Mutating a minibinder against an Oligoflexus monooxygenase family protein

The target was a monooxygenase family protein from Oligoflexus, and the sequence used may be a single domain of it. The site was a mostly helical face rich in methionine, bordered by arginines and lysines, with strands and a loop alongside.

Target sequence: MKETLVQRPDLDKAEHLTLIVGLSCRNLRGFLFMWMNVISFIWATKKAPGCTHILPGVISPFSILLVSYWTSPRDMMRFVKAPAHMRWMQFIYKHPRSLNLFNETYGRPQSANYINSPRGYAGSLKSEQGRDV

Starting binder, 71 residues: SISRAAKEVLLALNLLFMPGDEDSDYVPIPKADYDGDKLTAEIQQVPKEKLDEYLQEFFDTLEEFLDENED

Modelled complex:
């Protein structure tokens, strides 16, 4: 059995934002929109300048979690204006009863440990390796 | 750590997705005002068909504030 590698990243990087976005469906319209548009949103986020990593997760068929890591608020603001993001904003504003949404912004982790494969914040520190293609 | 300017922008972004009436022709979109020193924001009711225009204006104002106040 290979020894477990625990990595401790440098937490003193300059500006850093972690965004957590949670979505859950309230009706069929929301369900269809979410699943028809989530892949294109993830793709656009991966390509966005300043986004170093994105971690999508499925909580249930009706609920997803998206964690993204950003080097600056300005780069995040530029992505907020991008067509892929605006499509979700248009839907949510036009159909406010179709999805539940939360959006929380965090700074750097105060502590972190990783076993075997560094994910989460540590994945953002290796973003150049993870952004190929 | 997050700069003061970035914190102000994040607070203004909290005005997004204020609850609206699905049957209304209007949506509650934040409008930012930047006087060269302070950033303020308040909700305005805008026609649904102008949603993109007003959101882009809101984001453009926030970006201008960041450009002038983040060092």
């Amino acid at each position: 059995m290979k020894e477990t590698l625990v990595q401790r990243p440098d937490l003193d990087k300059a500006e850093h934002l972690t965004l957590i976005v949670g979505l859950s469906c309230r009706n069929l319209r929301g369900f269809l929109f979410m699943w028809m548009n989530v892949i294109s949103f993830i793709w656009a986020t991966k390509k966005a300048p300043g986004c170093t990593h994105i971690l999508p997760g499925v909580i249930s068929p009706f609920s997803i979690l998206l964690v993204s890591y950003w080097t600056s608020p300005r780069d995040m603001m530029r992505f907020v204006k991008a067509p892929a993001h605006m499509r979700w904003m248009q839907f949510i504003y036009k159909h406010p009863r179709s999805l539940n949404l939360f959006n929380e912004t965090y700074g750097r982790p105060q502590s972190a440990n990783y076993i075997n494969s560094p994910r989460g914040y540590a994945g953002s520190l290796k973003s150049e390796q993870g952004r190929d293609v | 750590s997050i700069s003061r300017a970035a914190k102000e922008v994040l607070l203004a972004l909290n005005l997004l997705f204020m609850p609206g009436d699905e049957d209304s022709d209007y949506v509650p979109i934040p409008k930012a005002d930047y006087d060269g020193d302070k950033l303020t924001a308040e909700i305005q009711q805008v026609p649904k068909e102008k949603l993109d225009e007003y959101l882009q204006e809101f984001f453009d104002t926030l970006e201008e504030f960041l450009d002038e106040n983040e060092d």

The binder met this face with two helices, a strand and an acidic loop. All structures and binding effects here were predicted from computer-built complexes, and none was measured. Each design was made from the running best, at first the starting binder. Mutated residues always belong to the binder, and their contact partners to the target.

The first design was L16→G, in helix 1, where the leucine had rested against target M89. The model judged it less likely to bind. The glycine made a backbone hydrogen bond to target Y93, while the binder's F17 lost its own bond to Y93 and its packing against I92 and Y93. In this setting, the new bond probably did not repay the lost nonpolar contact.

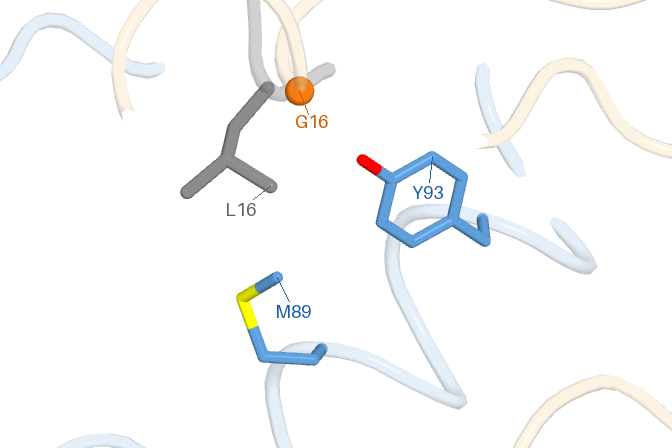
L16→G beside target M89 and Y93, with the old side chain in gray, the new one in orange and target residues in blue. The close-ups each come from a single predicted structure, whose polar contacts are dashed; the description keeps to bonds found in a majority of the models.

Next came A6→F, F17→W, D52→H and L55→I. In helix 1, A6 had touched target P73, and F17 had lain among M89, I92, Y93 and L101. In helix 2, D52 had hydrogen-bonded to Q90, and L55 had covered M86, M89 and Y93. Binding was predicted to be less likely. F6 and H52 reached more of the target and I55 kept the same partners, but W17 lost Y93. Tryptophan may have fitted poorly, though its effect was not isolated.

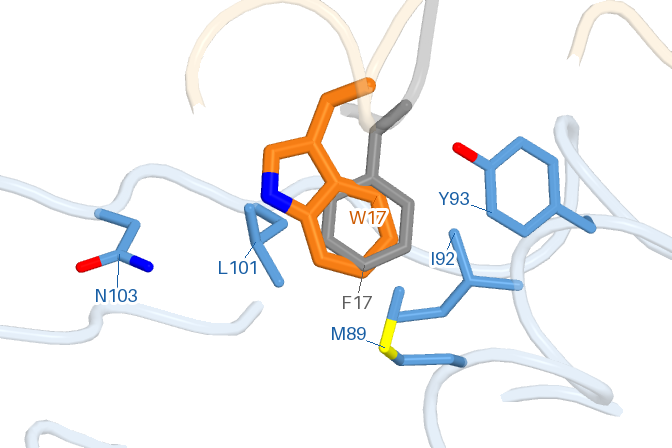
F17→W with target M89, I92, Y93, L101 and N103.

The third design combined S1→A, D52→E, F59→L and L66→P. S1 had only grazed target E15 and R108, D52 had bonded to Q90, F59 had sat among M77, V80, K81, M86 and M89, and L66 had leaned on R74. This came out far less likely to bind, and the model could not place it reliably. Proline, which lacks a backbone NH, may have disrupted helix 2, and leucine may have underfilled the space at 59.

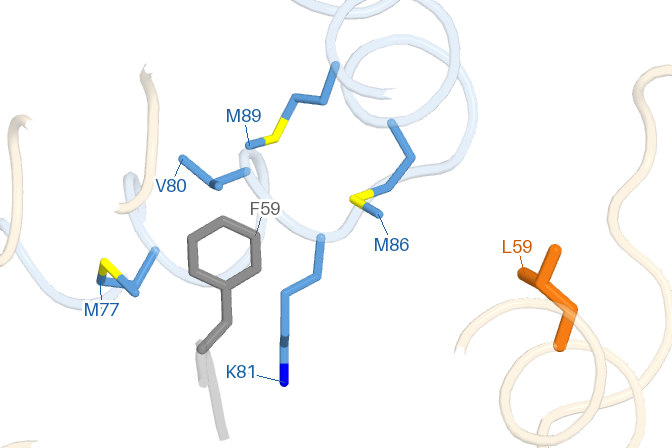
F59→L, laid onto the earlier design's pose, with target M77, V80, K81, M86 and M89.

The fourth carried I2→L, L51→I, F59→Y and E70→D. I2 had touched target L17, L51 had met Q90, Y93 and K94, F59 had occupied the methionine-rich patch, and E70 in the tail had no steady partner. By the model, it was more likely to bind, and it became the running best. L2 added P73, I51 kept its partners, Y59 kept all but M89, and D70 sat near the like-charged E15. Binder D52 gained M86, and the backbone bond to target Y93 passed from binder F17 to L16. Tyrosine plausibly suited a nonpolar patch with a polar rim, but no one mutation can take the credit.

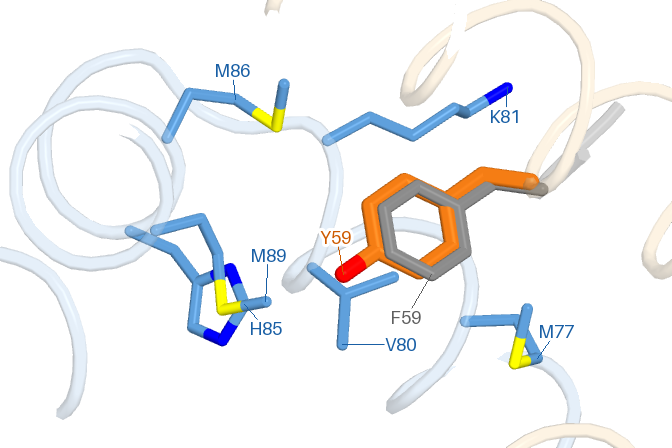
F59→Y with target M77, V80, K81, H85, M86 and M89.

On that background came A6→I, I51→Y, Y59→M and D60→Q. A6 had touched target P73, I51 had met Q90, Y93 and K94, Y59 had contacted M77, V80, K81 and M86, and D60 had formed a salt bridge with K81. The predicted chance of binding fell sharply, leaving no dependable arrangement to inspect. Losing the ring at 59 or crowding position 51 could have been responsible.

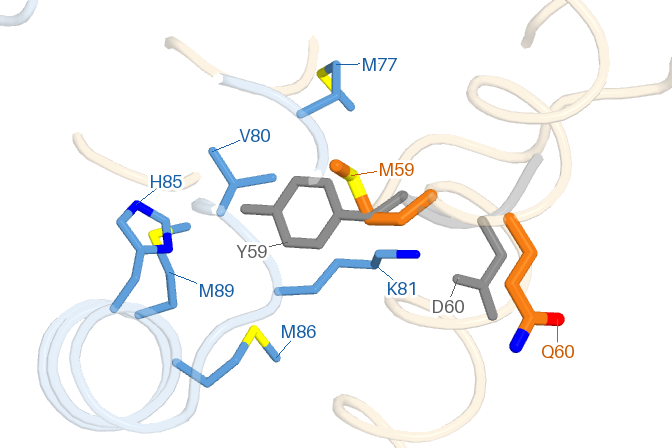
Y59→M and D60→Q, laid onto the earlier design's pose, with target M77, V80, K81, H85, M86 and M89.

Another design made S1→E, L13→Q, L16→E and E22→L. S1 had been at the fringe, L13 had touched target M77, and L16 had met M89 and Y93. In the loop, E22 had paired with R29, hydrogen-bonded to H95 and lain against P96. The model found binding much less likely. Q13 and E16 kept their positions' partners, but L22 touched only P96 and R97. The likely costs were the lost salt bridge and hydrogen bond, along with polar groups placed against methionines.

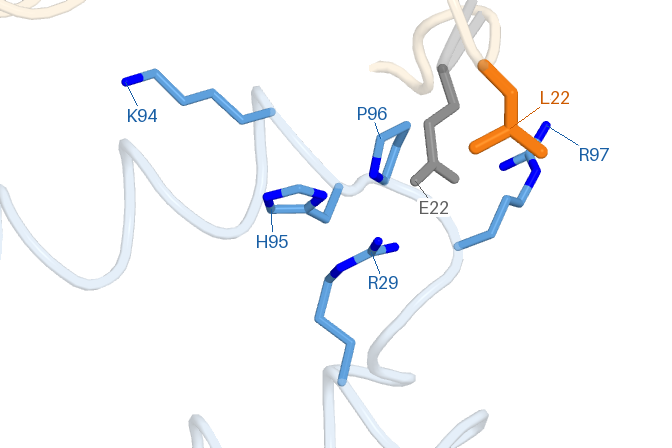
E22→L with target R29, K94, H95, P96 and R97.

D71→N changed the binder's C-terminal residue, which had no lasting contact with the target. Modelled binding was about as likely as before, so the running best stayed. N71 found no partner either, which probably explains the indifference, although binder L66 lost contact with target R74.

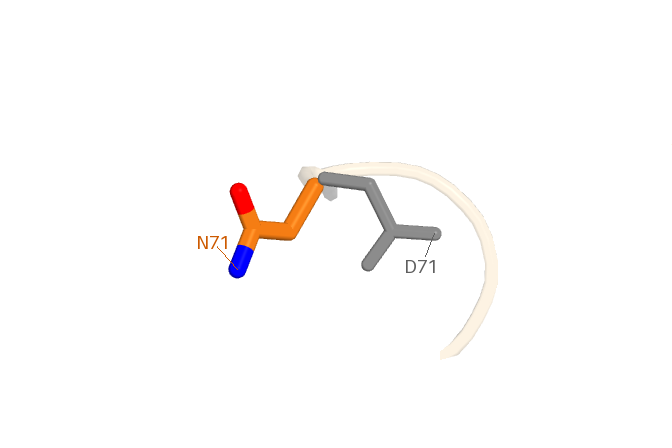
D71→N, with no target residue close enough to draw.

A6→S added a hydroxyl to the small helix 1 residue facing target P73. The model saw no real difference, and alanine was retained. Serine touched P73 too, suggesting that either small side chain fitted.

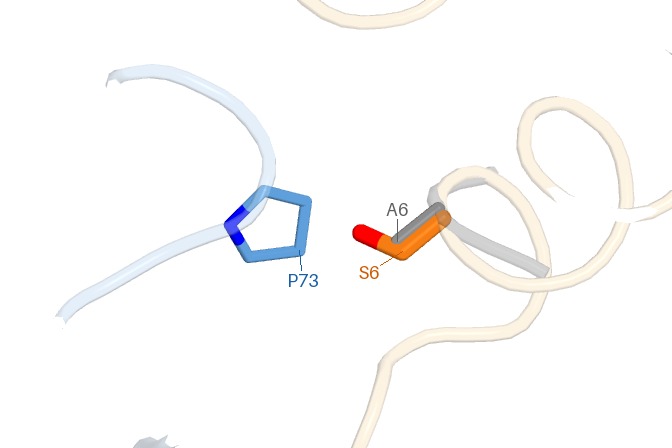
A6→S beside target P73.

D67→S replaced an aspartate near the end of helix 2 that had formed a salt bridge with target R74. The predicted likelihood of binding held level, and the mutation was not adopted. Serine only brushed R74. Exposed salt bridges compete with water, and this one apparently contributed little.

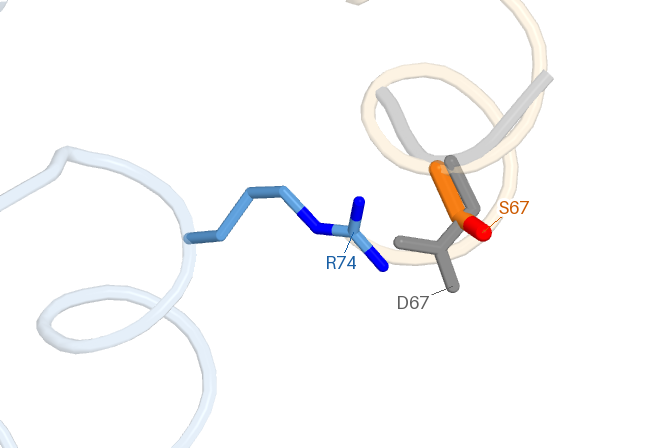
D67→S beside target R74.

The tenth design combined L10→I, L13→F, F17→W and E22→I. L10 had contacted target T105, L13 had touched M77, F17 now lay on L101 and N103, and E22 had held R29, H95 and P96. It was far less likely to bind, by the model, which gave no trustworthy complex. Possible causes were the loss of the loop's acid and the enlargement of two side chains a helical turn apart.

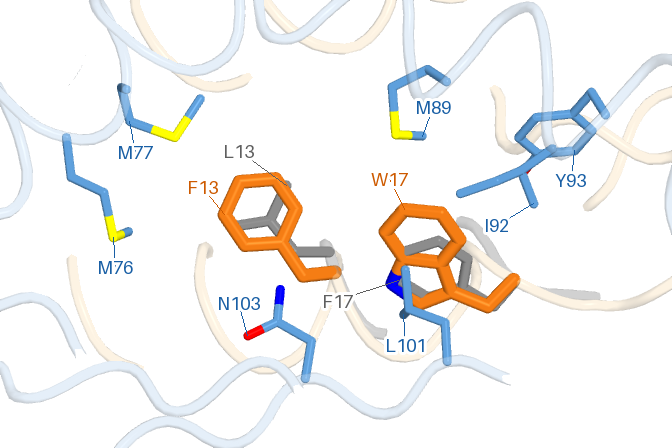
F17→W and L13→F with target M76, M77, M89, I92, Y93, L101 and N103.

Q56→L altered a helix 2 glutamine that had hydrogen-bonded to the backbone of target K81 and touched M86. Binding became more likely in the model, making this the running best. Leucine gave up the hydrogen bond and nestled against K81 and M86. A methionine and the hydrocarbon stem of a lysine offer a largely nonpolar surface, which probably suited leucine better. Here the gain belonged to a single mutation.

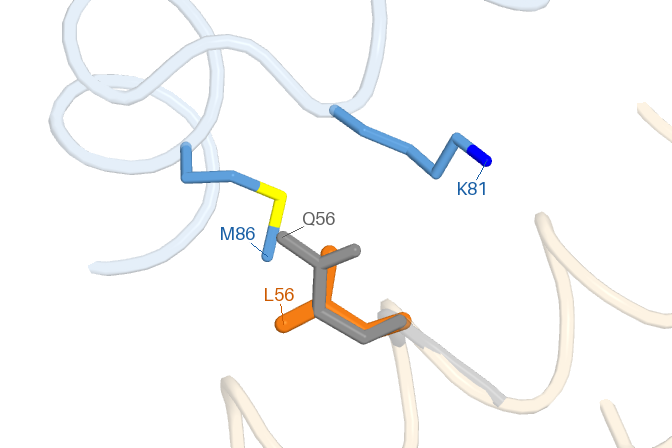
Q56→L with target K81 and M86.

Then came E22→P, I51→L, L55→Y and L56→Y. E22 had engaged target R29, H95 and P96. Along helix 2, I51 had met Q90, Y93 and K94, L55 had covered M86, M89 and Y93, and L56 had touched K81 and M86. The model rated this much less likely to bind and could not settle on a placement. Leucine at 51 had been accommodated in the starting binder, so the lost acid and the two bulky tyrosines were likelier causes.

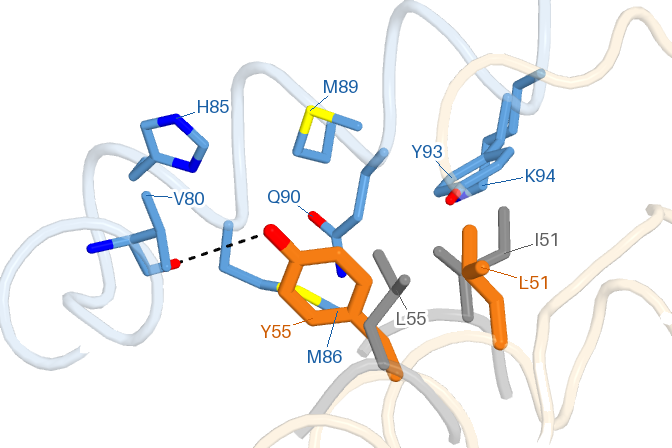
L55→Y and I51→L with target V80, H85, M86, M89, Q90, Y93 and K94.

The thirteenth design made L13→Y, L16→G, M18→V and D71→N. In the running best, L13 only skimmed target M76 and M77, L16 touched M89, and the loop residues M18 and D71 had no stable partners. This was predicted to be more likely to bind, and all four mutations entered the running best. Y13 lay against M76, M77 and V80 and hydrogen-bonded to H85, G16 made a backbone bond to Y93, and V18 and N71 remained unengaged. Binder N14 also gained a bond to target N103, and binder E22 reached R97.

Tyrosine plausibly filled space that leucine had left open, while offering a polar tip to the histidine. Since L16→G alone had been unfavorable, either its neighbors changed its effect or the other mutations outweighed its cost.

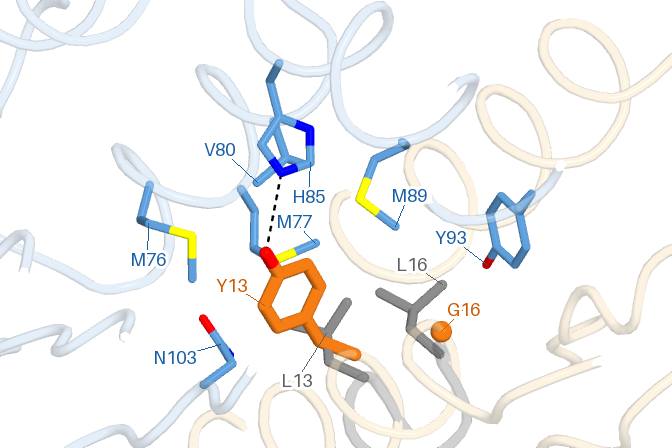
L13→Y and L16→G with target M76, M77, V80, H85, M89, Y93 and N103.

D52→Q removed the charge from a helix 2 residue that had touched target M86 and hydrogen-bonded to Q90. The model put binding at about the same likelihood, and D52 stayed. Glutamine kept those contacts and added a bond to the M86 backbone, while binder Y13 lost target M76. The negative charge appeared dispensable here.

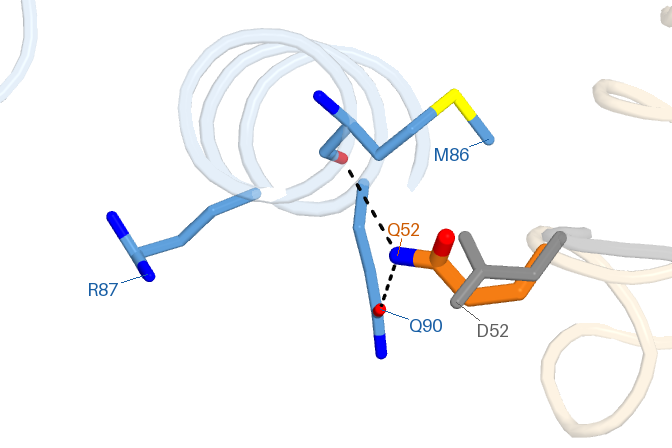
D52→Q with target M86, R87 and Q90.

G16→P replaced the glycine whose backbone had bonded to target Y93. The result was less likely to bind, by the model. Proline made no steady contact, binder F17 shifted from target M89 and L101 to I92 and Y93, and binder L10 lost T105. The rigid ring probably distorted this part of helix 1.

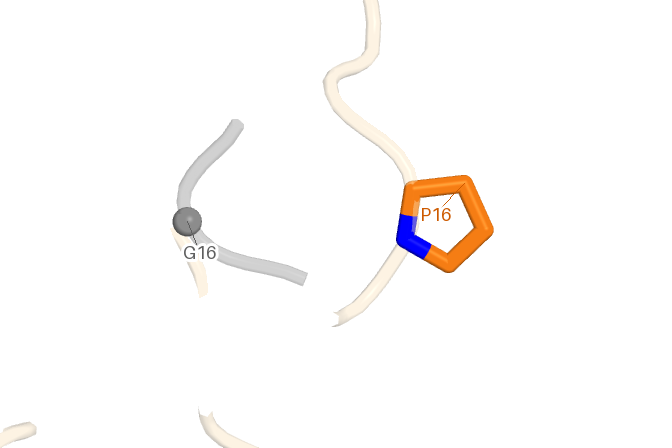
G16→P, with the old binder laid onto the new pose and no target residue close enough to draw.

The next design carried N14→D, D23→T, E63→P and D67→Y. N14 had hydrogen-bonded to target N103, and the others had formed salt bridges: D23 with R97, E63 with R78 and K81, and D67 with R74. Predicted binding became far less likely, and the new contacts were too uncertain to read. A proline within helix 2 and the removal of several acids facing basic residues were both plausible causes.

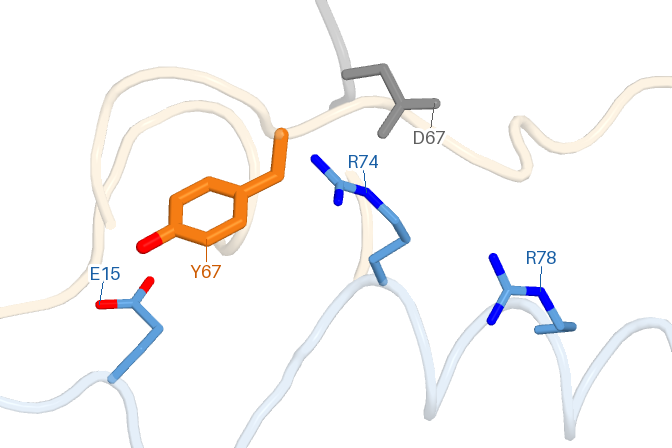
D67→Y with target E15, R74 and R78.

V9→A, E22→S, P30→N and Y59→T followed. V9 had touched target M77, E22 had engaged R29 and the loop from H95 to R97, P30 in the strand had grazed Y93, and Y59 had lain among V80, K81, H85 and M86. The model made this a much less likely binder and offered no reliable geometry. Smaller side chains at 9 and 59 may have left gaps, and serine could not replace the salt bridge at 22.

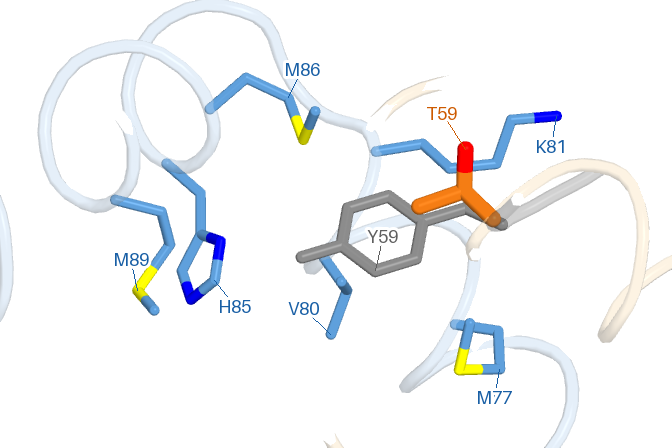
Y59→T with target M77, V80, K81, H85, M86 and M89.

D60→T changed a helix 2 aspartate that had paired with target K81. The computed chance of binding was essentially unchanged, so the running best stood. Threonine hydrogen-bonded to K81, which seemed an adequate substitute, perhaps because binder E63 also paired with that lysine.

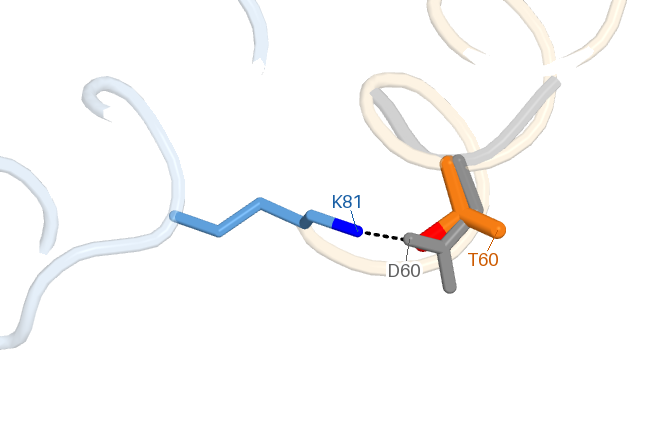
D60→T beside target K81.

Another design combined L10→M, Y13→W, L62→Y and E63→Q. L10 had contacted target L17 and T105, Y13 had met M76, M77, V80 and H85, L62 had touched M77, and E63 had bridged R78 and K81. Binding was far less likely in the model. M10 kept only T105, and W13 turned toward N103, still touching H85 but losing the bond to it and the contacts with M76, M77 and V80. Y62 stayed on M77, and Q63 touched M77 with no salt bridges. Binder E22 also lost its bond to the R97 backbone, and binder L66 left R74. The changes at 13 and 63 looked the most costly, though neither was tested alone.

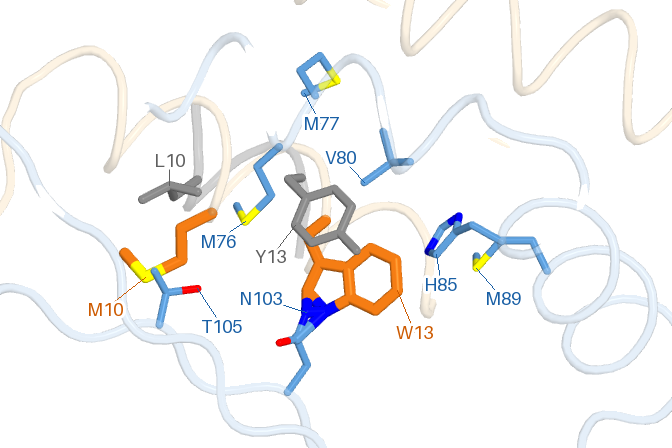
Y13→W and L10→M with target M76, M77, V80, H85, M89, N103 and T105.

The best overall was the thirteenth design, carrying I2→L, L13→Y, L16→G, M18→V, L51→I, Q56→L, F59→Y, E70→D and D71→N. The model rated it far more likely to bind than the starting binder and was confident of its interface.

Final sequence: SLSRAAKEVLLAYNLGFVPGDEDSDYVPIPKADYDGDKLTAEIQQVPKEKIDEYLLEFYDTLEEFLDENDN

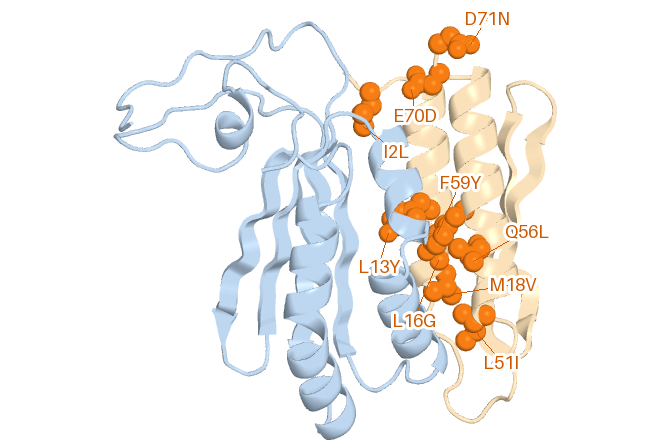
The whole final complex, with the target in pale blue, the binder in pale orange and side chains that differ from the start as orange spheres.

The predictions favored a binder that covered the target's M77, M86, M89 and Y93 with well-fitted nonpolar side chains. Binder V9, F17, V27, I29, I51, L55, L56 and L62 supplied these, with the cleanest evidence for leucine at 56. Tyrosines at 13 and 59 appeared to suit the area around target V80 and H85, although each arrived with other mutations. Glycine at 16 allowed a backbone bond to target Y93 but was favored only in combination.

Around that core, the favored designs kept an acid at binder position 22, facing target R29 and H95, and another at 63, facing R78 and K81. Every design that replaced either was predicted to be far less likely to bind, always with other mutations present. The binder's acids at 52, 60 and 67 could each give way to a neutral polar residue, and position 6 accepted alanine or serine. The predictions argued against proline at 16 and, less directly, against proline in helix 2, tryptophan at 13 or 17, tyrosines at 51, 55 and 56, and loss of the aromatic ring at 59.